# Side-chain edits in a minibinder against dihydroxy-acid dehydratase

The target is dihydroxy-acid dehydratase from Paracoccaceae.

Target sequence: MTARWLRSLRLSLAALILPLAGCFETAPLTEAATRGLMPASGPSEVTVLRGAVRVAGPAGYCIDVEATTESDIEAFVLLVRCRMTLRPTPVLSATVTGLQTDGTPDMFRSLPEFMRSTPGRAQLSRSGDPRDVEVLEATYADGAVWLLIRDEGNPSSFDETYWRAILPVAGRVMTLAVLAAADHPFERDSGLGILQTFVRRMYAVNAQG

Starting binder sequence: MKNFEKMKEPLVLKGEEYEAYERKTPLSKGAYYIVYIIPLEDPDKFVVHTEFYDKDGNLVIQFSFYVNKEILEVFLE

Co-folded model of the target and the binder:
């Protein structure tokens, strides 16, 4: 019994390991997203999590296979313009969690309110400090949660303001992001339009599940 | 802790017990979240552990952060 108090002190620190619900945490994946500021060739679609989930971007987007990572339960996919364009284009990412959820569209109806709360902003924050994040828009529509976020902790190569969508697809929770280069911010409506197309694409390619 | 209650029983995380303070905050549509504050041996160090539940009582999101006292004050409002 006395030896347990010493182990409790150590396990107290160990129990502070980051949560398994990291579907909203993009800090390490956002750093990898800086590769997407350059065009890359690659496939237009991939499958991840042993074929459980298909990921595809809007027309003209390719998957950066070298930036794509996965474990048994999570995946990160970076999507970039396939070829150089006359105008800067956003970088897209998809994070697929391996979390088993009985989640239905009804679960996501309350997420917008949570994301505006102090703990919700802390989870959205790359630093974990809720003061770094302002939730400019948070709504539930079309089976997805739509977020317009300003995060002062974004990598300096990206604009602080970006769009996210959180959606249930293929039995998983998926987070899609649309990021602009710091020196070429997109207008609010154009960023949302790209995200809407991306979400619809993701529903379409996974419709067999 | 302002607006937090000291838990009568320890918080159990991954099989280990912690002295903690809790605050449950209702959201619309029957959802809610619980913030747990876990003081550490260093008086300037805390863990903030959060659990978000849907209207049916299902845990949707949980996460923890190490924070100092300055960041903790943001959670205390």
């Amino acid at each position: 019994m006395t030896a347990r108090w010493l182990r409790s002190l150590r396990l107290s620190l160990a129990a502070l390991i980051l949560p398994l619900a990291g579907c909203f945490e993009t800090a390490p994946l956002t750093e990898a997203a800086t590769r997407g500021l350059m065009p890359a060739s690659g496939p237009s679609e991939v499958t991840v999590l042993r074929g459980a989930v298909r990921v595809a971007g809007p027309a003209g987007y390719c998957i950066d296979v070298e930036a794509t990572t996965e474990s048994d339960i999570e995946a990160f996919v970076l999507l970039v313009r396939c070829r150089m364009t006359l105008r800067p284009t956003p970088v897209l990412s998809a994070t697929v969690t391996g979390l088993q959820t009985d989640g239905t569209p009804d679960m996501f109806r309350s997420l917008p309110e949570f994301m505006r709360s102090t703990p919700g902003r802390a989870q959205l924050s790359r630093s974990g400090d809720p003061r770094d994040v302002e939730v400019l828009e948070a709504t539930y529509a079309d089976g997805a949660v739509w977020l317009l976020i300003r995060d002062e902790g974004n990598p300096s190569s990206f604009d602080e303001t970006y769009w996210r969508a959180i959606l249930p697809v293929a039995g998983r929770v998926m987070t899609l992001a649309v990021l602009a280069a710091a020196d070429h911010p997109f207008e609010r409506d154009s960023g949302l339009g790209i995200l809407q197309t991306f979400v619809r694409r993701m529903y379409a390619v996974n419709a067999q599940g | 802790m302002k607006n937090f209650e000291k838990m009568k029983e320890p918080l159990v995380l991954k099989g280990e017990e912690y002295e903690a303070y809790e605050r449950k905050t209702p959201l619309s549509k029957g959802a809610y979240y619980i913030v747990y504050i876990i003081p550490l041996e260093d008086p300037d160090k805390f863990v903030v552990h959060t659990e978000f539940y849907d209207k049916d009582g299902n845990l949707v999101i949980q996460f923890s952060f190490y924070v100092n006292k300055e960041i903790l004050e943001v959670f205390l409002e």

All structures and binding effects described here are predicted by computation, not measured in a laboratory.

## Candidate 1: E70F

With E70F, predicted affinity is essentially unchanged. Glu70, on the binder's helix, forms a salt bridge with target Arg131, whereas phenylalanine finds no lasting partner. The ion pair therefore seems to contribute little in this setting, as is common when water competes for the charges. The starting design remains the baseline.

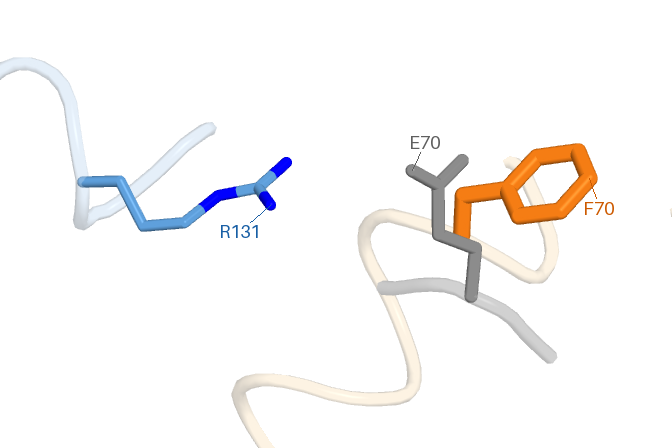
E70F beside target Arg131, with the old side chain in gray, the new one in orange and the target in blue. Here and below, any dashes link polar atoms that lie close in one sampled model; the text follows the consensus of the predictions, so the two can differ.

## Candidate 2: E5K + V12T + L13F + F65I

The combination E5K + V12T + L13F + F65I is predicted to bind far better. On binder strand 6, Phe65 rests against target Ala122 and Gln123, while the smaller Ile65 only grazes Ala122 and Gly128. On strand 1, Thr12 gains a contact with target Leu9 that valine lacks. Binder positions 5 and 13 have no persistent contact before or after.

The binder shifts, and its Phe63 leaves target Phe114. Removing the ring at position 65 may permit a better overall fit, but no single edit can take the credit. All four pass into the new baseline.

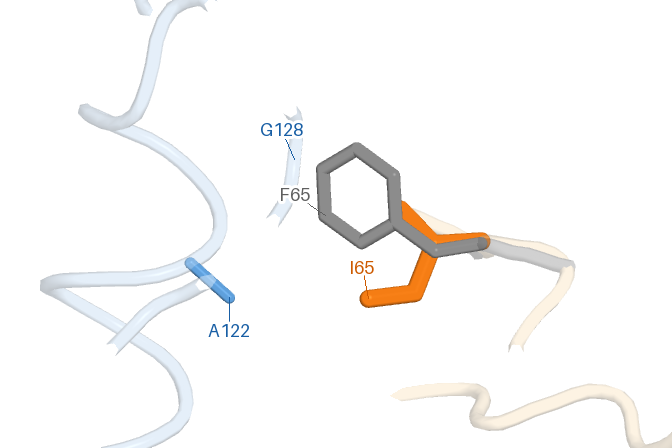
F65I near target Ala122 and Gly128, with the old binder superimposed on the new pose.

## Candidate 3: Y66Q

Predicted affinity is much lower with Y66Q. Tyr66, on binder strand 6, touches target Leu16 in the starting design but has no stable partner in the current baseline, and glutamine has none either. The binder moves, bringing its Ile65 closer against target Gly128. These contacts do not explain the loss, though tyrosine may help support the binder's own sheet. Tyr66 stays.

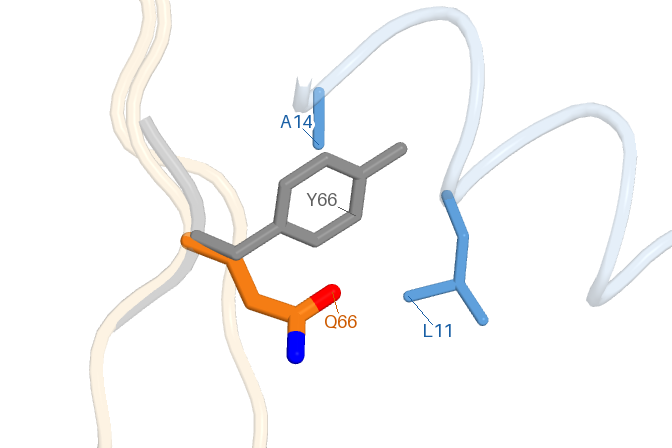
Y66Q with target Leu11 and Ala14, the old binder overlaid on the new pose.

## Candidate 4: M7W + Y33N + E51Q + Q62W

The candidate carrying M7W + Y33N + E51Q + Q62W is predicted to bind far worse. In the baseline, Tyr33 on binder strand 4 lies against target Phe114, Ser117 and Pro119, and Gln62 on strand 6 meets target Leu11. Binder Met7 and Glu51 make no regular contact.

The variant cannot be placed reliably, so its contacts are unknown. A short, polar asparagine would plausibly cover the phenylalanine and proline less well than tyrosine does, but either tryptophan could also be disruptive. None of the edits is kept.

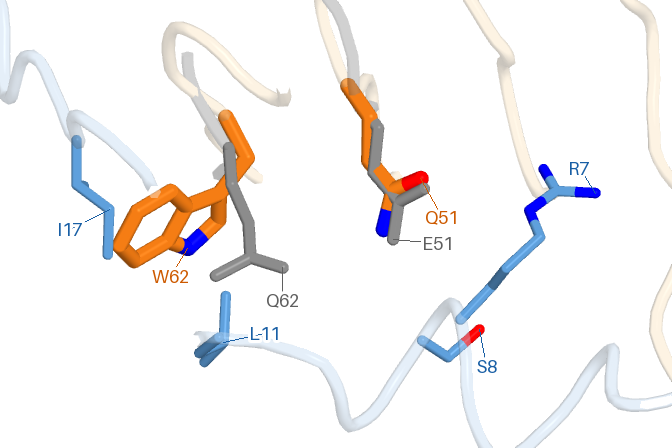
Q62W and E51Q near target Arg7, Ser8, Leu11 and Ile17, with the variant laid onto the earlier pose.

## Candidate 5: T50Y

T50Y lowers predicted affinity sharply. Thr50, on binder strand 5, fits against target Phe114 and Pro119, and with tyrosine in its place no dependable binding pose emerges. The likely difficulty is size: a compact, β-branched residue suits both the strand and a close approach to the target helices, where a phenol ring may find no room. The baseline retains Thr50.

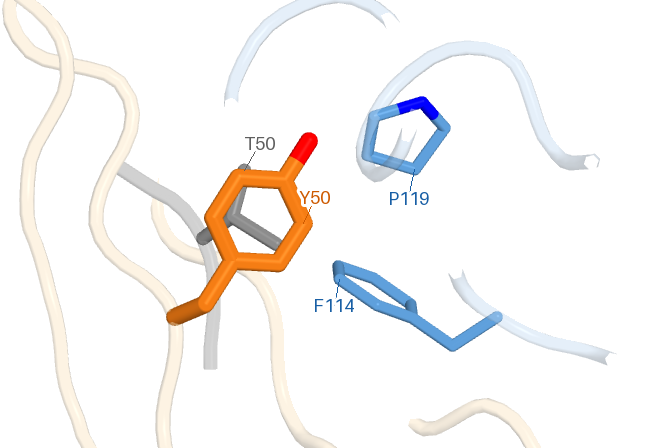
T50Y with target Phe114 and Pro119.

## Candidate 6: E9A + L11A + E51Q + E70D

Together, E9A + L11A + E51Q + E70D give a much lower predicted affinity. Asp70 keeps the charge of binder Glu70 but is a methylene shorter, and it loses both the packing and the salt bridge with target Arg131. The other edited positions have no sustained target contact in either design.

As the binder resettles, its Phe63 and Phe75 leave target Pro119, while its Phe52, Val60 and Phe63 pick up target Met107, Gly103 and Phe114, respectively. Since E70F gives up the salt bridge without evident cost, the wider rearrangement seems the likelier cause. The baseline stands.

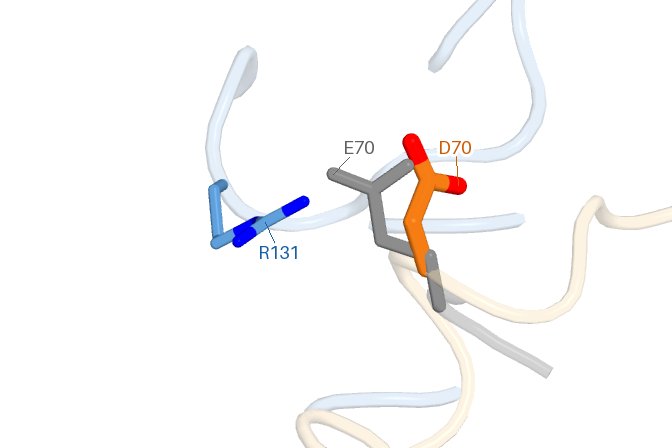
E70D beside target Arg131.

## Candidate 7: K8Q + P10M + T50F + V60W

With K8Q + P10M + T50F + V60W, the design is predicted to bind far worse. On binder strand 6, Val60 touches target Met107, and tryptophan extends that reach to Thr104 and Leu111. Binder Phe50 retains threonine's contact with target Pro119 but loses Phe114. Loop positions 8 and 10 engage the target in neither form.

Elsewhere, binder Glu51 gains a salt bridge to target Arg7, but Glu70 and Phe75 stop packing against target Arg131 and Pro119, respectively. In light of T50Y, the ring at position 50 is the leading suspect, although it is not isolated here. The set is dropped.

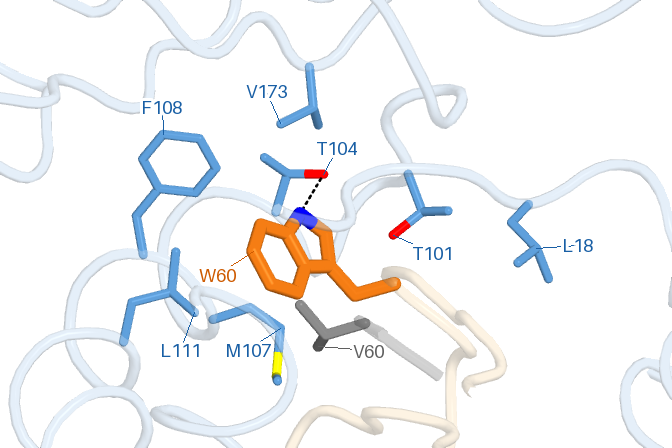
V60W among target residues including Thr104, Met107, Phe108 and Leu111.

## Candidate 8: I65T

The I65T variant is predicted to bind worse. Binder Ile65 brushes target Ala122 and Gly128, and threonine keeps only the faint contact with Gly128. Both residues are β-branched, so the comparison suggests that nonpolar surface is useful here even where contact is light. Ile65 remains in the baseline.

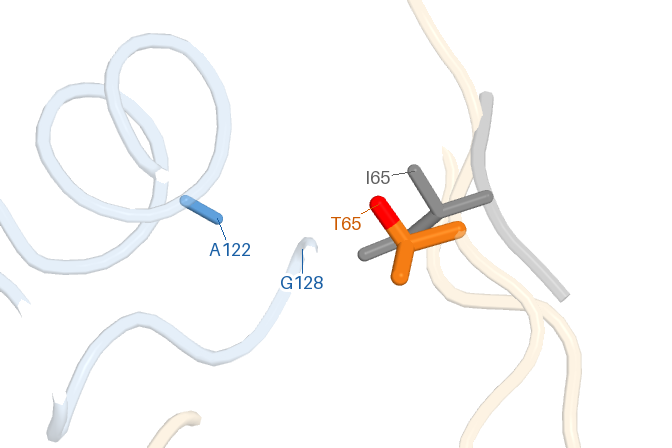
I65T near target Ala122 and Gly128.

## Candidate 9: Q62I

Predicted affinity falls with Q62I. Gln62 reaches from binder strand 6 to target Leu11, whereas isoleucine holds no contact. The pose also changes, and binder Glu70 no longer packs against target Arg131. Greater hydrophobicity apparently does not make up for glutamine's length and flexibility, and the edit is set aside.

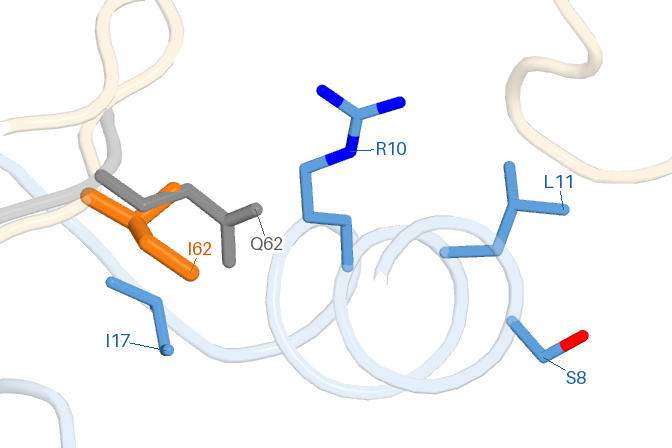
Q62I with target Ser8, Arg10, Leu11 and Ile17.

## Candidate 10: I34Q

I34Q leads to a far lower predicted affinity. Neither residue at this site on binder strand 4 has a steady target partner, yet the binder moves and its Glu70 loses packing against target Arg131. The effect is probably indirect. Side chains alternate faces along a strand, so with binder Tyr33 and Val35 facing the target, Ile34 may support the fold from the other side. Isoleucine is retained.

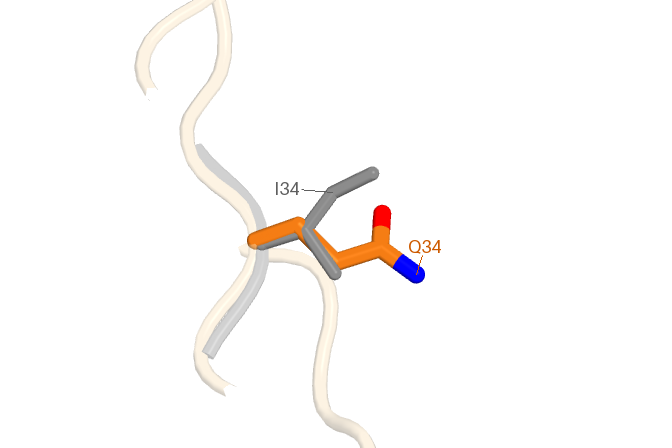
I34Q with the old binder overlaid on the new pose and no target residue close enough to draw.

## Candidate 11: F52Y

With F52Y, the design is predicted to bind better. Phe52, on binder strand 5, sits against target Ser110, Leu111 and Phe114. Tyrosine preserves that packing and adds hydrogen bonds to the backbone of target Met107 and Leu111. The hydroxyl probably helps by anchoring a ring that already fits.

In the adjusted pose, binder Ser28 gains a hydrogen bond to target Ser110 and binder Lys29 meets target Arg109, while binder Val74 leaves target Pro130. F52Y joins the baseline.

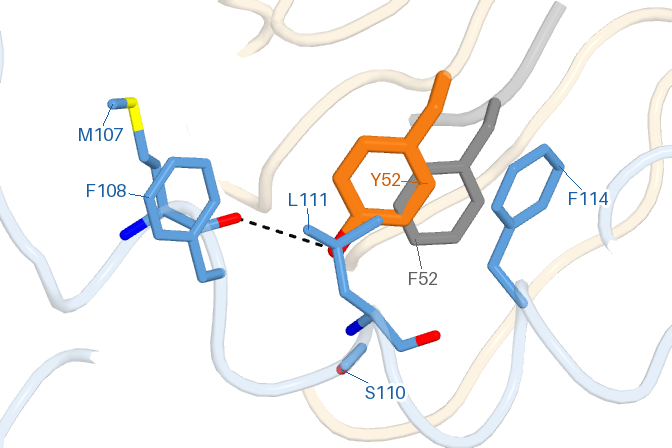
F52Y among target Met107, Phe108, Ser110, Leu111 and Phe114.

## Candidate 12: T12E + E17K + V60F + F63V

Predicted affinity is lower for T12E + E17K + V60F + F63V. Binder Phe63 spans target Pro119, Ala122 and Gln123, but valine reaches only Gln123. Binder Phe60 touches the same target residues as Val60, Met107 and Phe108. Glu12 replaces Thr12's backbone hydrogen bond to target Ser12 with a side-chain one, and binder position 17 remains unengaged.

The binder shifts, its Ile61 gaining target Phe114 and its Val35 losing Pro119. Thinner coverage of that proline is a plausible cause, though the edits cannot be separated. None is carried forward.

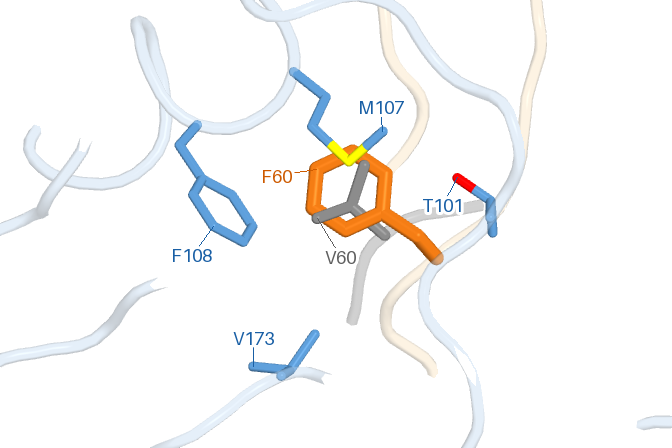
V60F with target Thr101, Met107, Phe108 and Val173.

## Candidate 13: K8D + Y52F + S64D + F75Q

The K8D + Y52F + S64D + F75Q variant is predicted to bind much worse. Its placement is too uncertain to assign contacts. Y52F removes the binder hydroxyl that bonds to the target backbone, and F75Q removes a helix-borne ring that covers target Thr118, Pro119, Ala122 and Pro130. Binder Ser64 only skims target Leu20, and Lys8 has no regular partner. Lost packing, and perhaps aspartate's poor fit to a strand at position 64, may compound the loss of the hydroxyl. The baseline is unchanged.

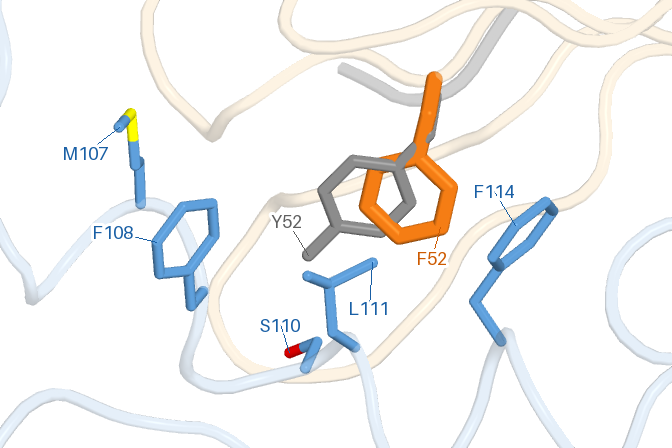
Y52F near target Met107, Phe108, Ser110, Leu111 and Phe114, with the variant laid onto the earlier pose.

## Candidate 14: L27F

L27F lowers predicted affinity. Leu27, on binder strand 3, lies against target Glu113 and Phe114, whereas phenylalanine contacts Glu113 and Ser117. The binder moves, and its Ser28 loses hydrogen bonding to target Ser110 along with its backbone bond to Glu113. New contacts from binder Val60 to target Asp106, and from binder Ile61 to target Met107 and Ser110, apparently do not compensate. The larger ring may push its neighbor out of alignment, and Leu27 stays.

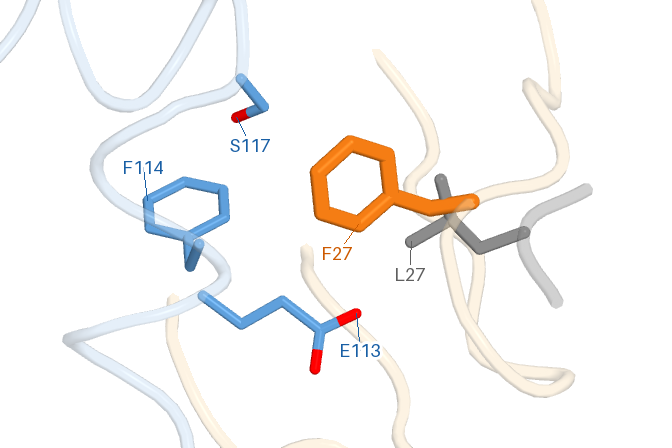
L27F with target Glu113, Phe114 and Ser117, the old binder superimposed on the new pose.

## Candidate 15: T12E + L27I + Y52F + Q62E

The design with T12E + L27I + Y52F + Q62E is predicted to bind worse. Binder position 12 trades its bond to target Ser12 for backbone pairing with Arg7 and Leu9 and a hydrogen bond to Ser8. Position 62 exchanges a glancing contact with target Leu99 for packing, a hydrogen bond and a salt bridge at Arg10. Binder Pro10 and Leu11 also settle onto this N-terminal segment.

Binder Ile27 and Phe52 keep their predecessors' packing, but the tyrosine's hydrogen bonds disappear. In the shifted pose, binder Ser28 and Lys29 also lose their hold on target Ser110 and Arg109, respectively. The gains near the target's N terminus seem worth less than the losses along its helix, and the edits are not adopted.

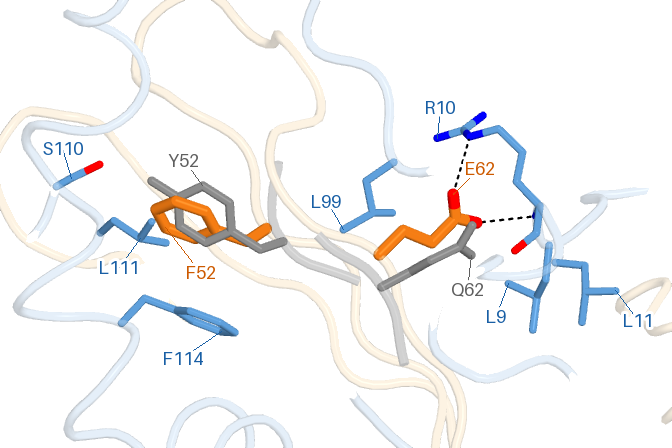
Y52F and Q62E with target residues including Arg10, Leu99, Ser110, Leu111 and Phe114.

## The resulting design

Candidate 11 ranks best overall. It carries E5K + V12T + L13F + F52Y + F65I and is predicted to bind far better than the starting design, with a confidently modelled interface.

Final binder sequence: MKNFKKMKEPLTFKGEEYEAYERKTPLSKGAYYIVYIIPLEDPDKFVVHTEYYDKDGNLVIQFSIYVNKEILEVFLE

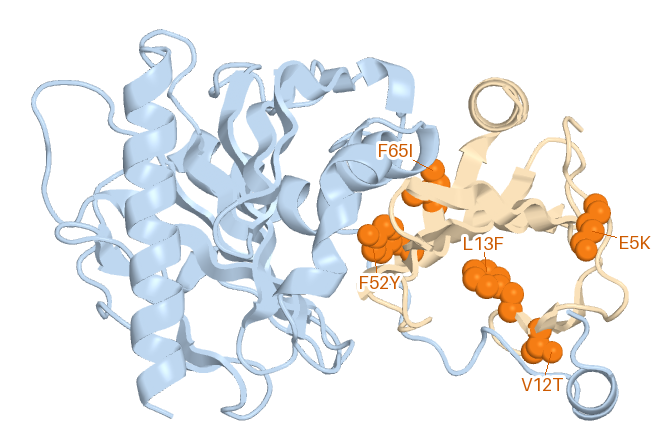
The whole final complex, with the target in pale blue, the binder in pale orange and side chains that differ from the start as orange spheres.

## What this target wants from a binder

The predictions favor a binder that covers the target's largely helical surface from Met107 to Gln123, especially Phe114 and Pro119. The clearest preference is for tyrosine at binder position 52, where it combines ring packing with hydrogen bonds to the target backbone. Compact threonine is favored at 50, and leucine at 27 beside the hydrogen-bonding Ser28. Binder Tyr33, Phe63 and Phe75 surround target Pro119 and appear worth keeping aromatic, although each is replaced only alongside other edits.

At the binder's lighter contacts, the predictions prefer isoleucine to threonine at 65 and glutamine to isoleucine at 62, while the Glu70 salt bridge looks dispensable, at least in the starting design. They disfavor aromatic rings at 27 and 50, and trading contacts on the target helix for contacts near its N terminus. They also disfavor glutamine in place of binder Ile34 or Tyr66, residues that matter to predicted affinity even without a steady hold on the target.